A phenylalanine in a loop, flanked by acidic residues, marks this site on a STAS domain-containing protein from an unclassified Streptomyces. Beside it lie helices bearing leucines and arginines. The binder is a 117-residue nanobody. All structures and binding outcomes here are computed, and none comes from an experiment.

Target: MSRSEGAGEAVVTRPRAAGSVWVIALRGEFDFESSPGVDEAITQALRTDSSPIVFDVTEVGFCDSQLLGSLLRAARERHAGLIGAGSLMRRLTEVTGTGHLLVHYADLDSACAALADGPQRG

Starting nanobody: QVQLQESGGGLVQPGGSLRLSCAASGSISGGYLMGWYRQAPGKQREPVAISFGGGNTYYAEPVKGRFTISRDNAQNKVYLQMNSLKPEDTAVYYCWLFELRTLKSSWGQGTQVTVSS

In silico complex, binder last:
Amino acid sequence: MSRSEGAGEAVVTRPRAAGSVWVIALRGEFDFESSPGVDEAITQALRTDSSPIVFDVTEVGFCDSQLLGSLLRAARERHAGLIGAGSLMRRLTEVTGTGHLLVHYADLDSACAALADGPQRG
Amino acid sequence: QVQLQESGGGLVQPGGSLRLSCAASGSISGGYLMGWYRQAPGKQREPVAISFGGGNTYYAEPVKGRFTISRDNAQNKVYLQMNSLKPEDTAVYYCWLFELRTLKSSWGQGTQVTVSS
Repeated sequence: MSRSEGAGEAVVTRPRAAGSVWVIALRGEFDFESSPGVDEAITQALRTDSSPIVFDVTEVGFCDSQLLGSLLRAARERHAGLIGAGSLMRRLTEVTGTGHLLVHYADLDSACAALADGPQRG
Repeated sequence: QVQLQESGGGLVQPGGSLRLSCAASGSISGGYLMGWYRQAPGKQREPVAISFGGGNTYYAEPVKGRFTISRDNAQNKVYLQMNSLKPEDTAVYYCWLFELRTLKSSWGQGTQVTVSS
């Protein structure tokens, strides 16, 4: 049996509407086997409408590069943001230079205000 | 602990193509990103293309549509196909690897790409 070393199970919520944005919450530790769930939630939001997506990563422990890649794919299709990022996710957006695509917000209210506001800068 | 070796640079005419290769060796702990940065004379090192795995990629705006990154996870290699090269692409190109558990970057020695008539 080749499972995670007792790490928390990856959980991805369905997108839920929060004001003018979709919120997708992620919890636990993410690896290759978790990617389909993340991609499915993103696809559901993208198919529904053009609303921005907020990823709540407050309860994410470890993540592999595939998670960041999935979030960035979403960010290239929609305005997107992160709330609750820990040191790993902040470091990843810093070293990759992708903080302009996947912007960190202090909380959901701040993200909603920024993402609902007018013109979409590309 | 991680060593990166680039190859494939050189002199090419405007409009030409080059393919860069990078092999990673040594101890790699956990998951990692691989990609390419470049540094032109008098400028800061900047990202060019990054492979996140699972087919997901990032390209800097000046190279989008002209450069293609690909990755061979079995051999720990990354490639950069550079088409329609312009003089402004002249730079030293560095292979880059970022380890997710240690948060450390590793860099190759760099390979010169010169686009000149």

Numbering runs sequentially along each chain, without an antibody scheme. Each step mutates the running best, which is replaced only by a variant that comes out ahead.

## Step 1: Y32N

Y32N, in CDR1, leaves predicted binding about the same. Tyrosine and asparagine both only graze target S65, so the ring seems to contribute little. The backbone hydrogen bond to S65 passes from binder F52 to G53, and contacts with target T96 and F62 loosen.

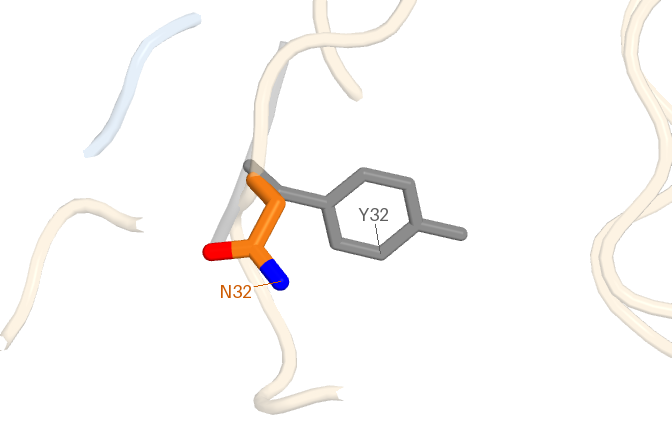
Y32N is shown with the old side chain gray and the new orange; target residues, blue in these close-ups, are too distant to appear. Dashes in these pictures mark polar contacts in a single prediction; the description keeps to bonds found in a majority of the models.

## Step 2: F52T and L100V

F52T in CDR2 and L100V in CDR3 together give a poorer predicted binder. F52 lay against target L68, G69, L72 and T96, and L100 against F62, D64, S65 and L92. The variant cannot be placed reliably. Shrinking two hydrophobic side chains may leave gaps, but either mutation could be responsible.

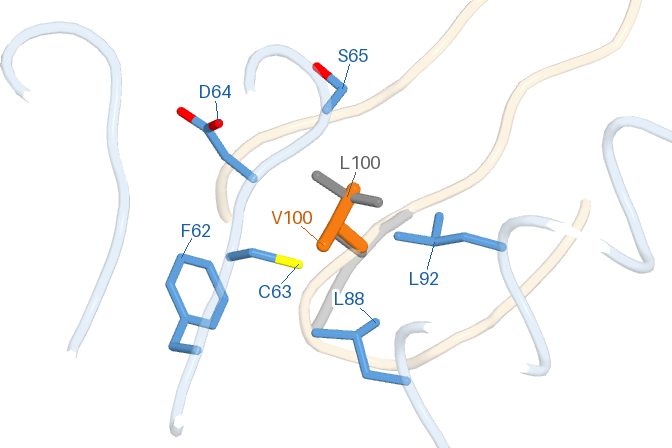
L100V is shown with target F62, C63, D64, S65, L88 and L92.

## Step 3: G54L and Y58K

G54L and Y58K, both in CDR2, come out behind in the prediction. G54 only brushed target Q66, while Y58 rested on target T98 and L101. No dependable pose emerges. Leucine may crowd the loop, or lysine may be repelled by target R76.

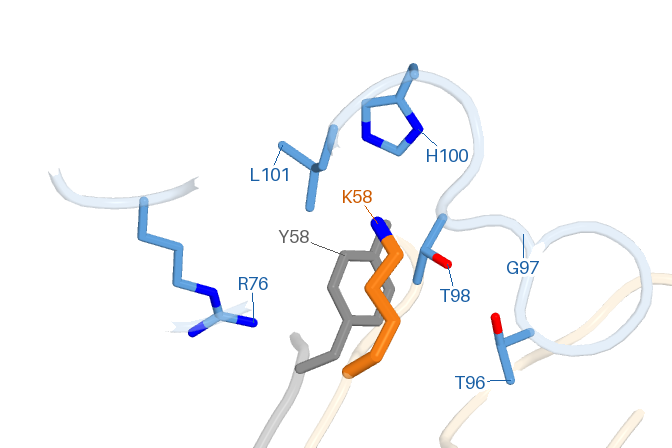
Y58K is shown with target R76, T98, L101 and their neighbors.

## Step 4: G30S and Y58Q

G30S in CDR1 with Y58Q in CDR2 is superior by the score and becomes the running best. Position 30 has no consistent target contact before or after. Q58 gives up target L101, keeps T98 and hydrogen-bonds to R76. A neutral amide suits an arginine neighbor and may explain the gain, though neither mutation is tested alone.

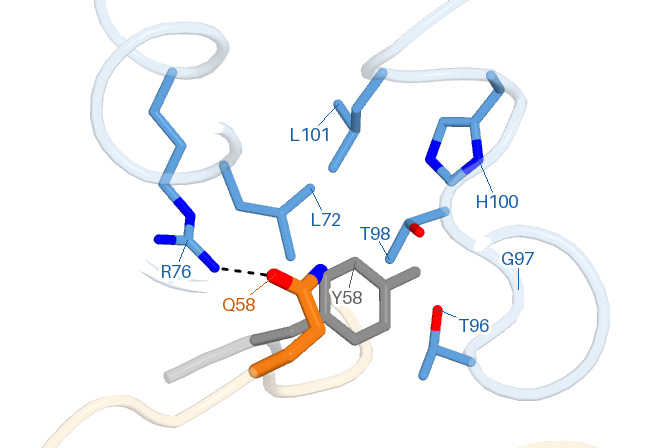
Y58Q is shown with target R76, T98, L101 and surrounding residues.

## Step 5: F52W and L100V

F52W in CDR2 with L100V in CDR3 is predicted to weaken binding greatly. F52 touched target S65, L68, L72 and T96, and L100 reached F62, D64, L88 and L92. The new arrangement is uncertain. Tryptophan may be too bulky, but L100V is shared with step 2 and could contribute to both losses.

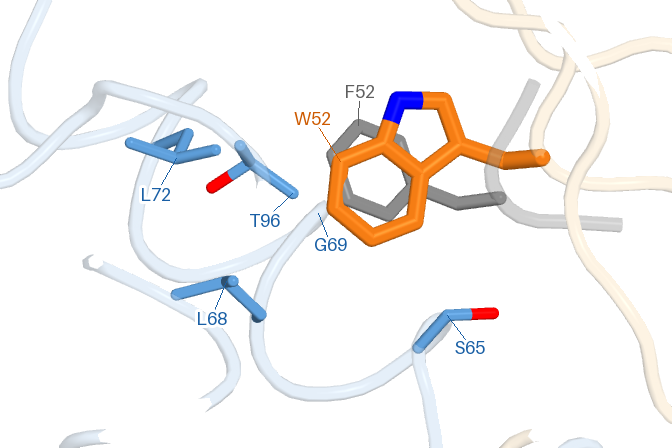
F52W is shown with target S65, L68, G69, L72 and T96.

## Step 6: I50L

I50L, in CDR2, is level with the running best by the score. Both isomers rest on target T96, so branching seems to matter little here. Binder L103 loses contact with target R91 at no evident cost.

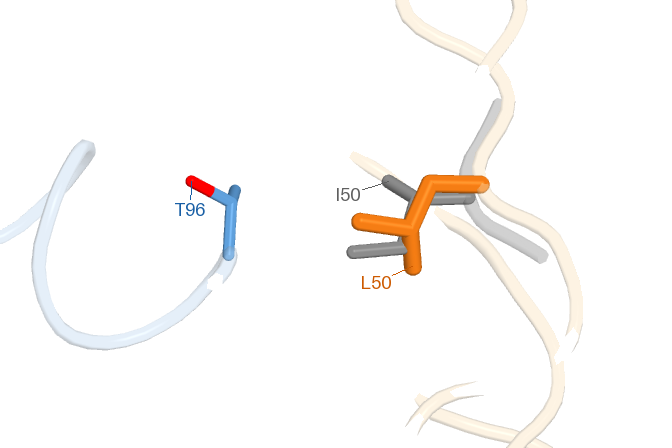
I50L is shown with target T96.

## Step 7: N56S

N56S, in CDR2, makes no clear difference to predicted binding. Like asparagine, serine sits against target G69 and hydrogen-bonds to R73. The smaller polar side chain apparently does the same job.

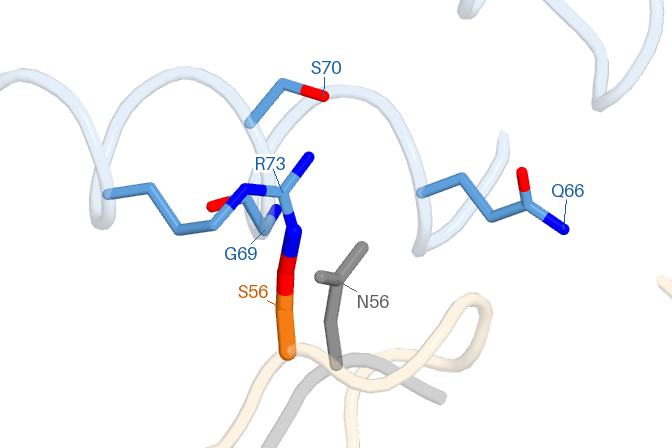
N56S is shown with target Q66, G69, S70 and R73.

## Step 8: F52I

F52I, in CDR2, is predicted to strengthen binding and is carried forward. Isoleucine keeps the backbone hydrogen bond to target S65 and the contacts with L68, L72 and T96. Binder Q58 gains a hydrogen bond to the target G97 backbone, while framework Y37 loses one to the V95 backbone. A compact hydrophobe may let the loop settle better than a ring does.

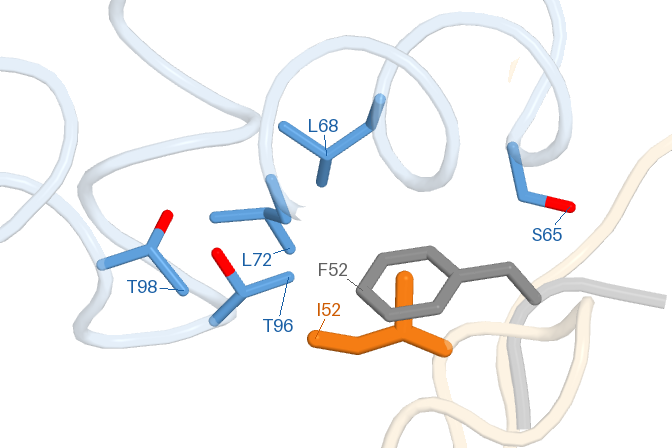
F52I is shown with target S65, L68, L72, T96 and T98.

## Step 9: F98L

F98L, in CDR3, comes out ahead in the prediction and joins the running best. Phenylalanine lay against target R91 and V95, whereas leucine only skims L92 and V95. Elsewhere, binder Q58 recovers its hydrogen bond to target R76, and I52 leaves T96. The local contacts do not explain the gain.

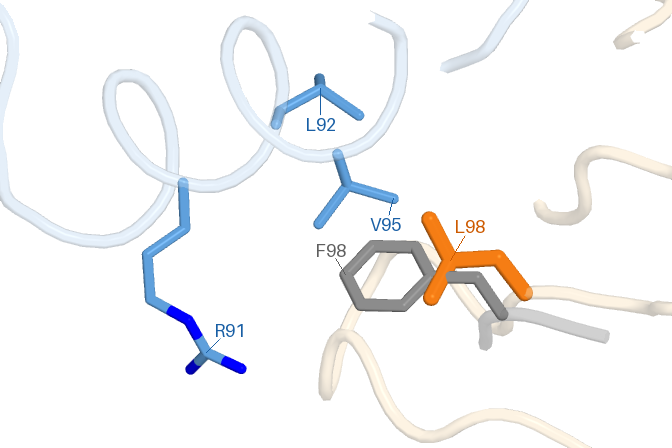
F98L is shown with target R91, L92 and V95.

## Step 10: L33Q and L103W

L33Q in CDR1 with L103W in CDR3 is far inferior by the score. L33 touched target S65, and L103 lay along L88 and R91. The variant has no trustworthy placement. Added polarity at 33 or added bulk at 103 could each disrupt a close fit.

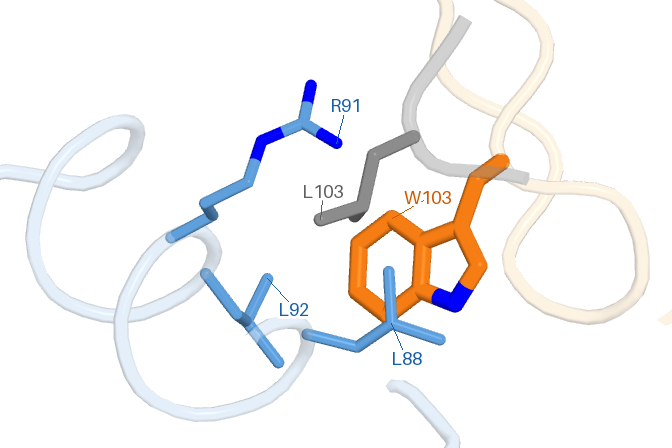
L103W, overlaid on the earlier design's pose, is shown with target L88, R91 and L92.

## Step 11: L33V

L33V, in CDR1, is predicted to destabilize the complex. The shorter valine hardly reaches target S65. Binder L98 and L103 gain contacts with target V95 and L92, but Q58 loses both R76 and T98. Leucine's reach may help hold the whole nanobody in position.

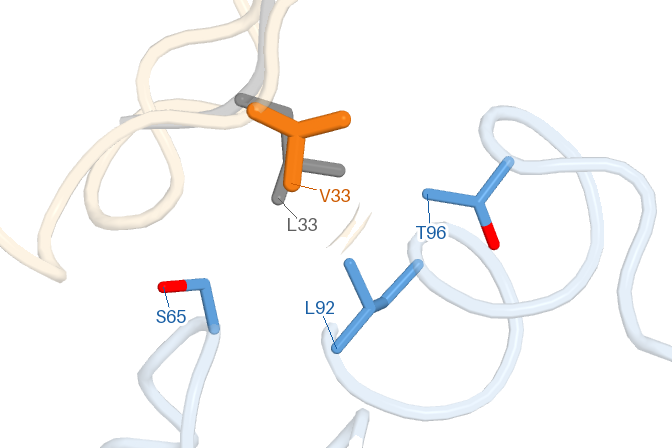
L33V is shown with target S65, L92 and T96.

## Step 12: S30K and I52L

S30K in CDR1 with I52L in CDR2 yields a poorer predicted binder. In the running best, S30 now hydrogen-bonds to target D64 and, through its backbone, to S65. Lysine loses these bonds and merely grazes target D31 and F32. L52 keeps target L72 but trades L68 for T96, and binder Q58 leaves T98. The lost hydrogen bonds are a plausible cause, though I52L may contribute.

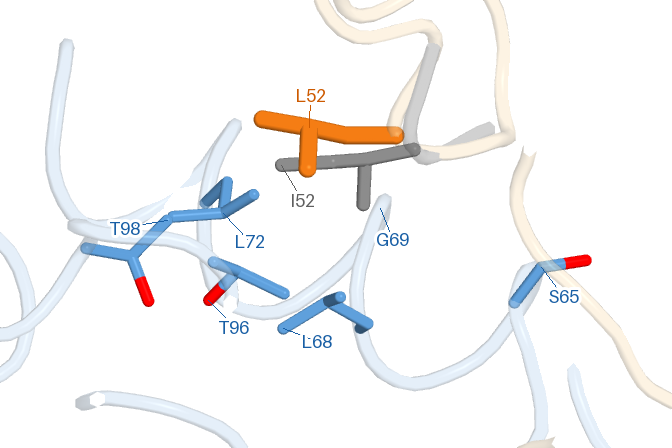
I52L is shown with target L68, L72, T96 and nearby residues.

## Step 13: N56Q and L98Y

N56Q in CDR2 with L98Y in CDR3 is predicted to stabilize the complex and becomes the running best. Q56 keeps asparagine's contacts with target G69 and L72 and its hydrogen bond to R76, losing a bond to the G69 backbone but adding contact with R73. Where leucine made only glancing contact, Y98 rests on target V95 and hydrogen-bonds to R91. Binder G54 switches its backbone bond from target R73 to Q66. Both new side chains offer arginine a neutral partner, and either may supply the gain.

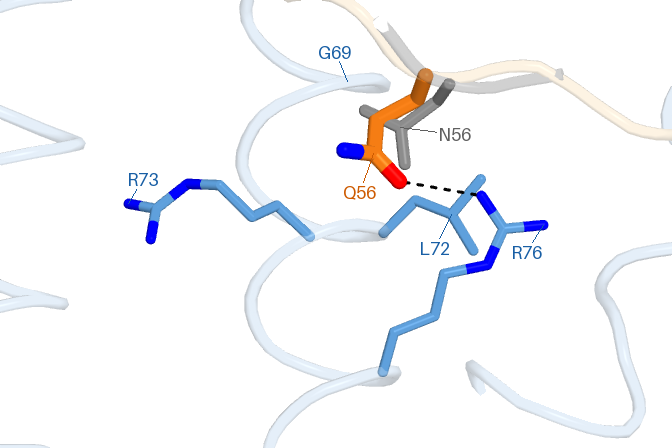
N56Q is shown with target G69, L72, R73 and R76.

## Step 14: I50L and Y98R

I50L in CDR2 with Y98R in CDR3 falls far behind in the prediction. I50 touched target T96, and Y98 engaged R91 and V95. The variant's position is unresolved. Since I50L alone was tolerated in step 6, the likelier cause is Y98R, which puts a positive charge beside target R91.

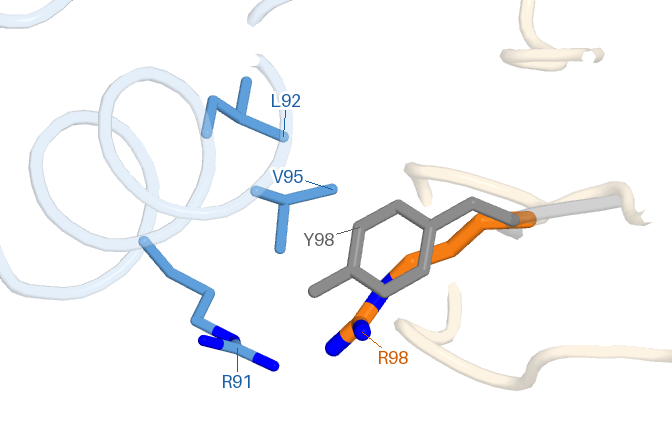
Y98R, overlaid on the earlier design's pose, is shown with target R91, L92 and V95.

## Step 15: I52K

I52K, in CDR2, is predicted to weaken binding sharply. Isoleucine sat against target L68 and T96, and with lysine no reliable pose is found. Burying a charge on this largely nonpolar patch is probably costly.

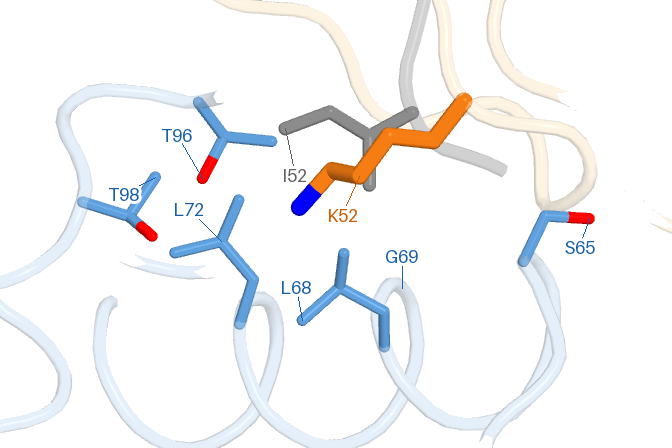
I52K, overlaid on the earlier design's pose, is shown with target L68, L72, T96 and their neighbors.

## Step 16: I50Y

I50Y, in CDR2, roughly ties in the prediction and is not kept. Tyrosine preserves the contact with target T96 and adds a hydrogen bond to the V95 backbone. That bond may only repay the cost of displacing water.

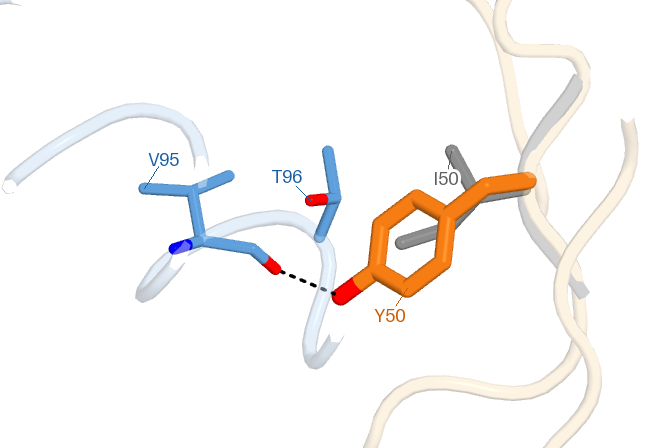
I50Y is shown with target V95 and T96.

## Step 17: Q56G

Q56G, in CDR2, produces a much poorer predicted binder. Glycine loses glutamine's contacts with target G69, L72 and R73 and its hydrogen bond to R76. New contacts from binder I52 to L72 and G54 to R73 do not compensate. Since serine was tolerated earlier, having a polar side chain may matter more than its length.

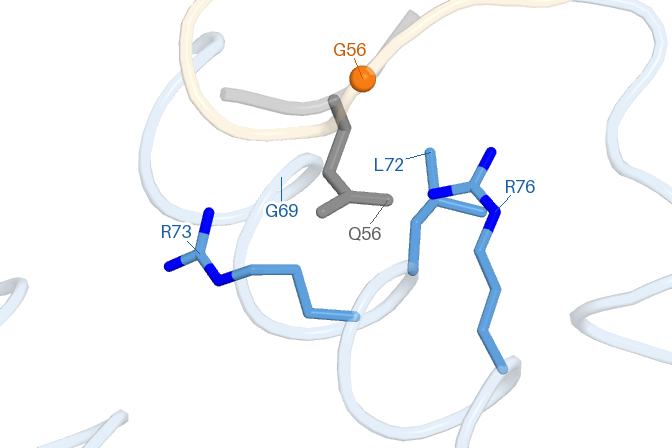
Q56G is shown with target G69, L72, R73 and R76.

## Step 18: G53E and L100I

G53E in CDR2 with L100I in CDR3 is greatly inferior by the score. Glycine only brushed target S65 and G69, while glutamate presses against S65 and Q66, and binder G54 loses its backbone bond to Q66. I100 keeps leucine's contacts with target F62, D64, S65 and L92 and adds L88. A crowded CDR2 loop seems the likelier problem, but the mutations are not separated.

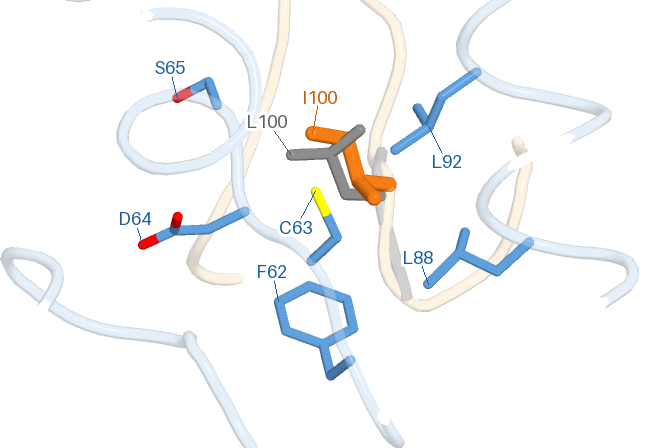
L100I is shown with target F62, C63, D64, S65, L88 and L92.

## What the predictions favor

The best design comes from step 13 and carries G30S, F52I, N56Q, Y58Q and F98Y. It is a far better predicted binder than the start, with a confidently modelled interface.

Final nanobody: QVQLQESGGGLVQPGGSLRLSCAASGSISSGYLMGWYRQAPGKQREPVAISIGGGQTQYAEPVKGRFTISRDNAQNKVYLQMNSLKPEDTAVYYCWLYELRTLKSSWGQGTQVTVSS

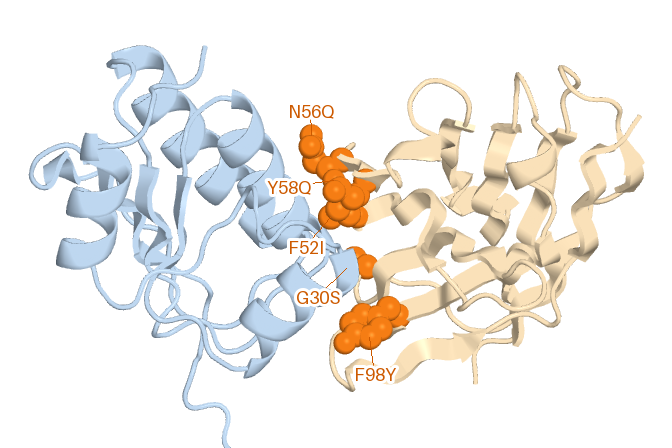
The final complex is shown with the target pale blue, the binder pale orange and the side chains that differ from the start as orange spheres.

The predictions favor hydrophobic contact across the middle of the site. Binder I52 covers target L68 and T96, L100 meets F62 and L92, L103 meets L88, W96 rests on V95, and L33 reaches S65. Position 52 does best with isoleucine, while 50 accepts isoleucine, leucine or tyrosine.

Around that core, they favor neutral hydrogen-bonding groups facing the target's arginines: Q56 and Q58 at R76, and Y98 at R91. Binder S30 and G54 add backbone bonds to target S65 and Q66, and binder R101 forms a salt bridge with target E29.

The clearest changes to avoid are lysine at 52, glycine at 56 and valine at 33. Paired mutations also argue, less firmly, against positive charges at 30, 58 and 98, replacing the glycines at 53 and 54, shortening L100 and enlarging L103.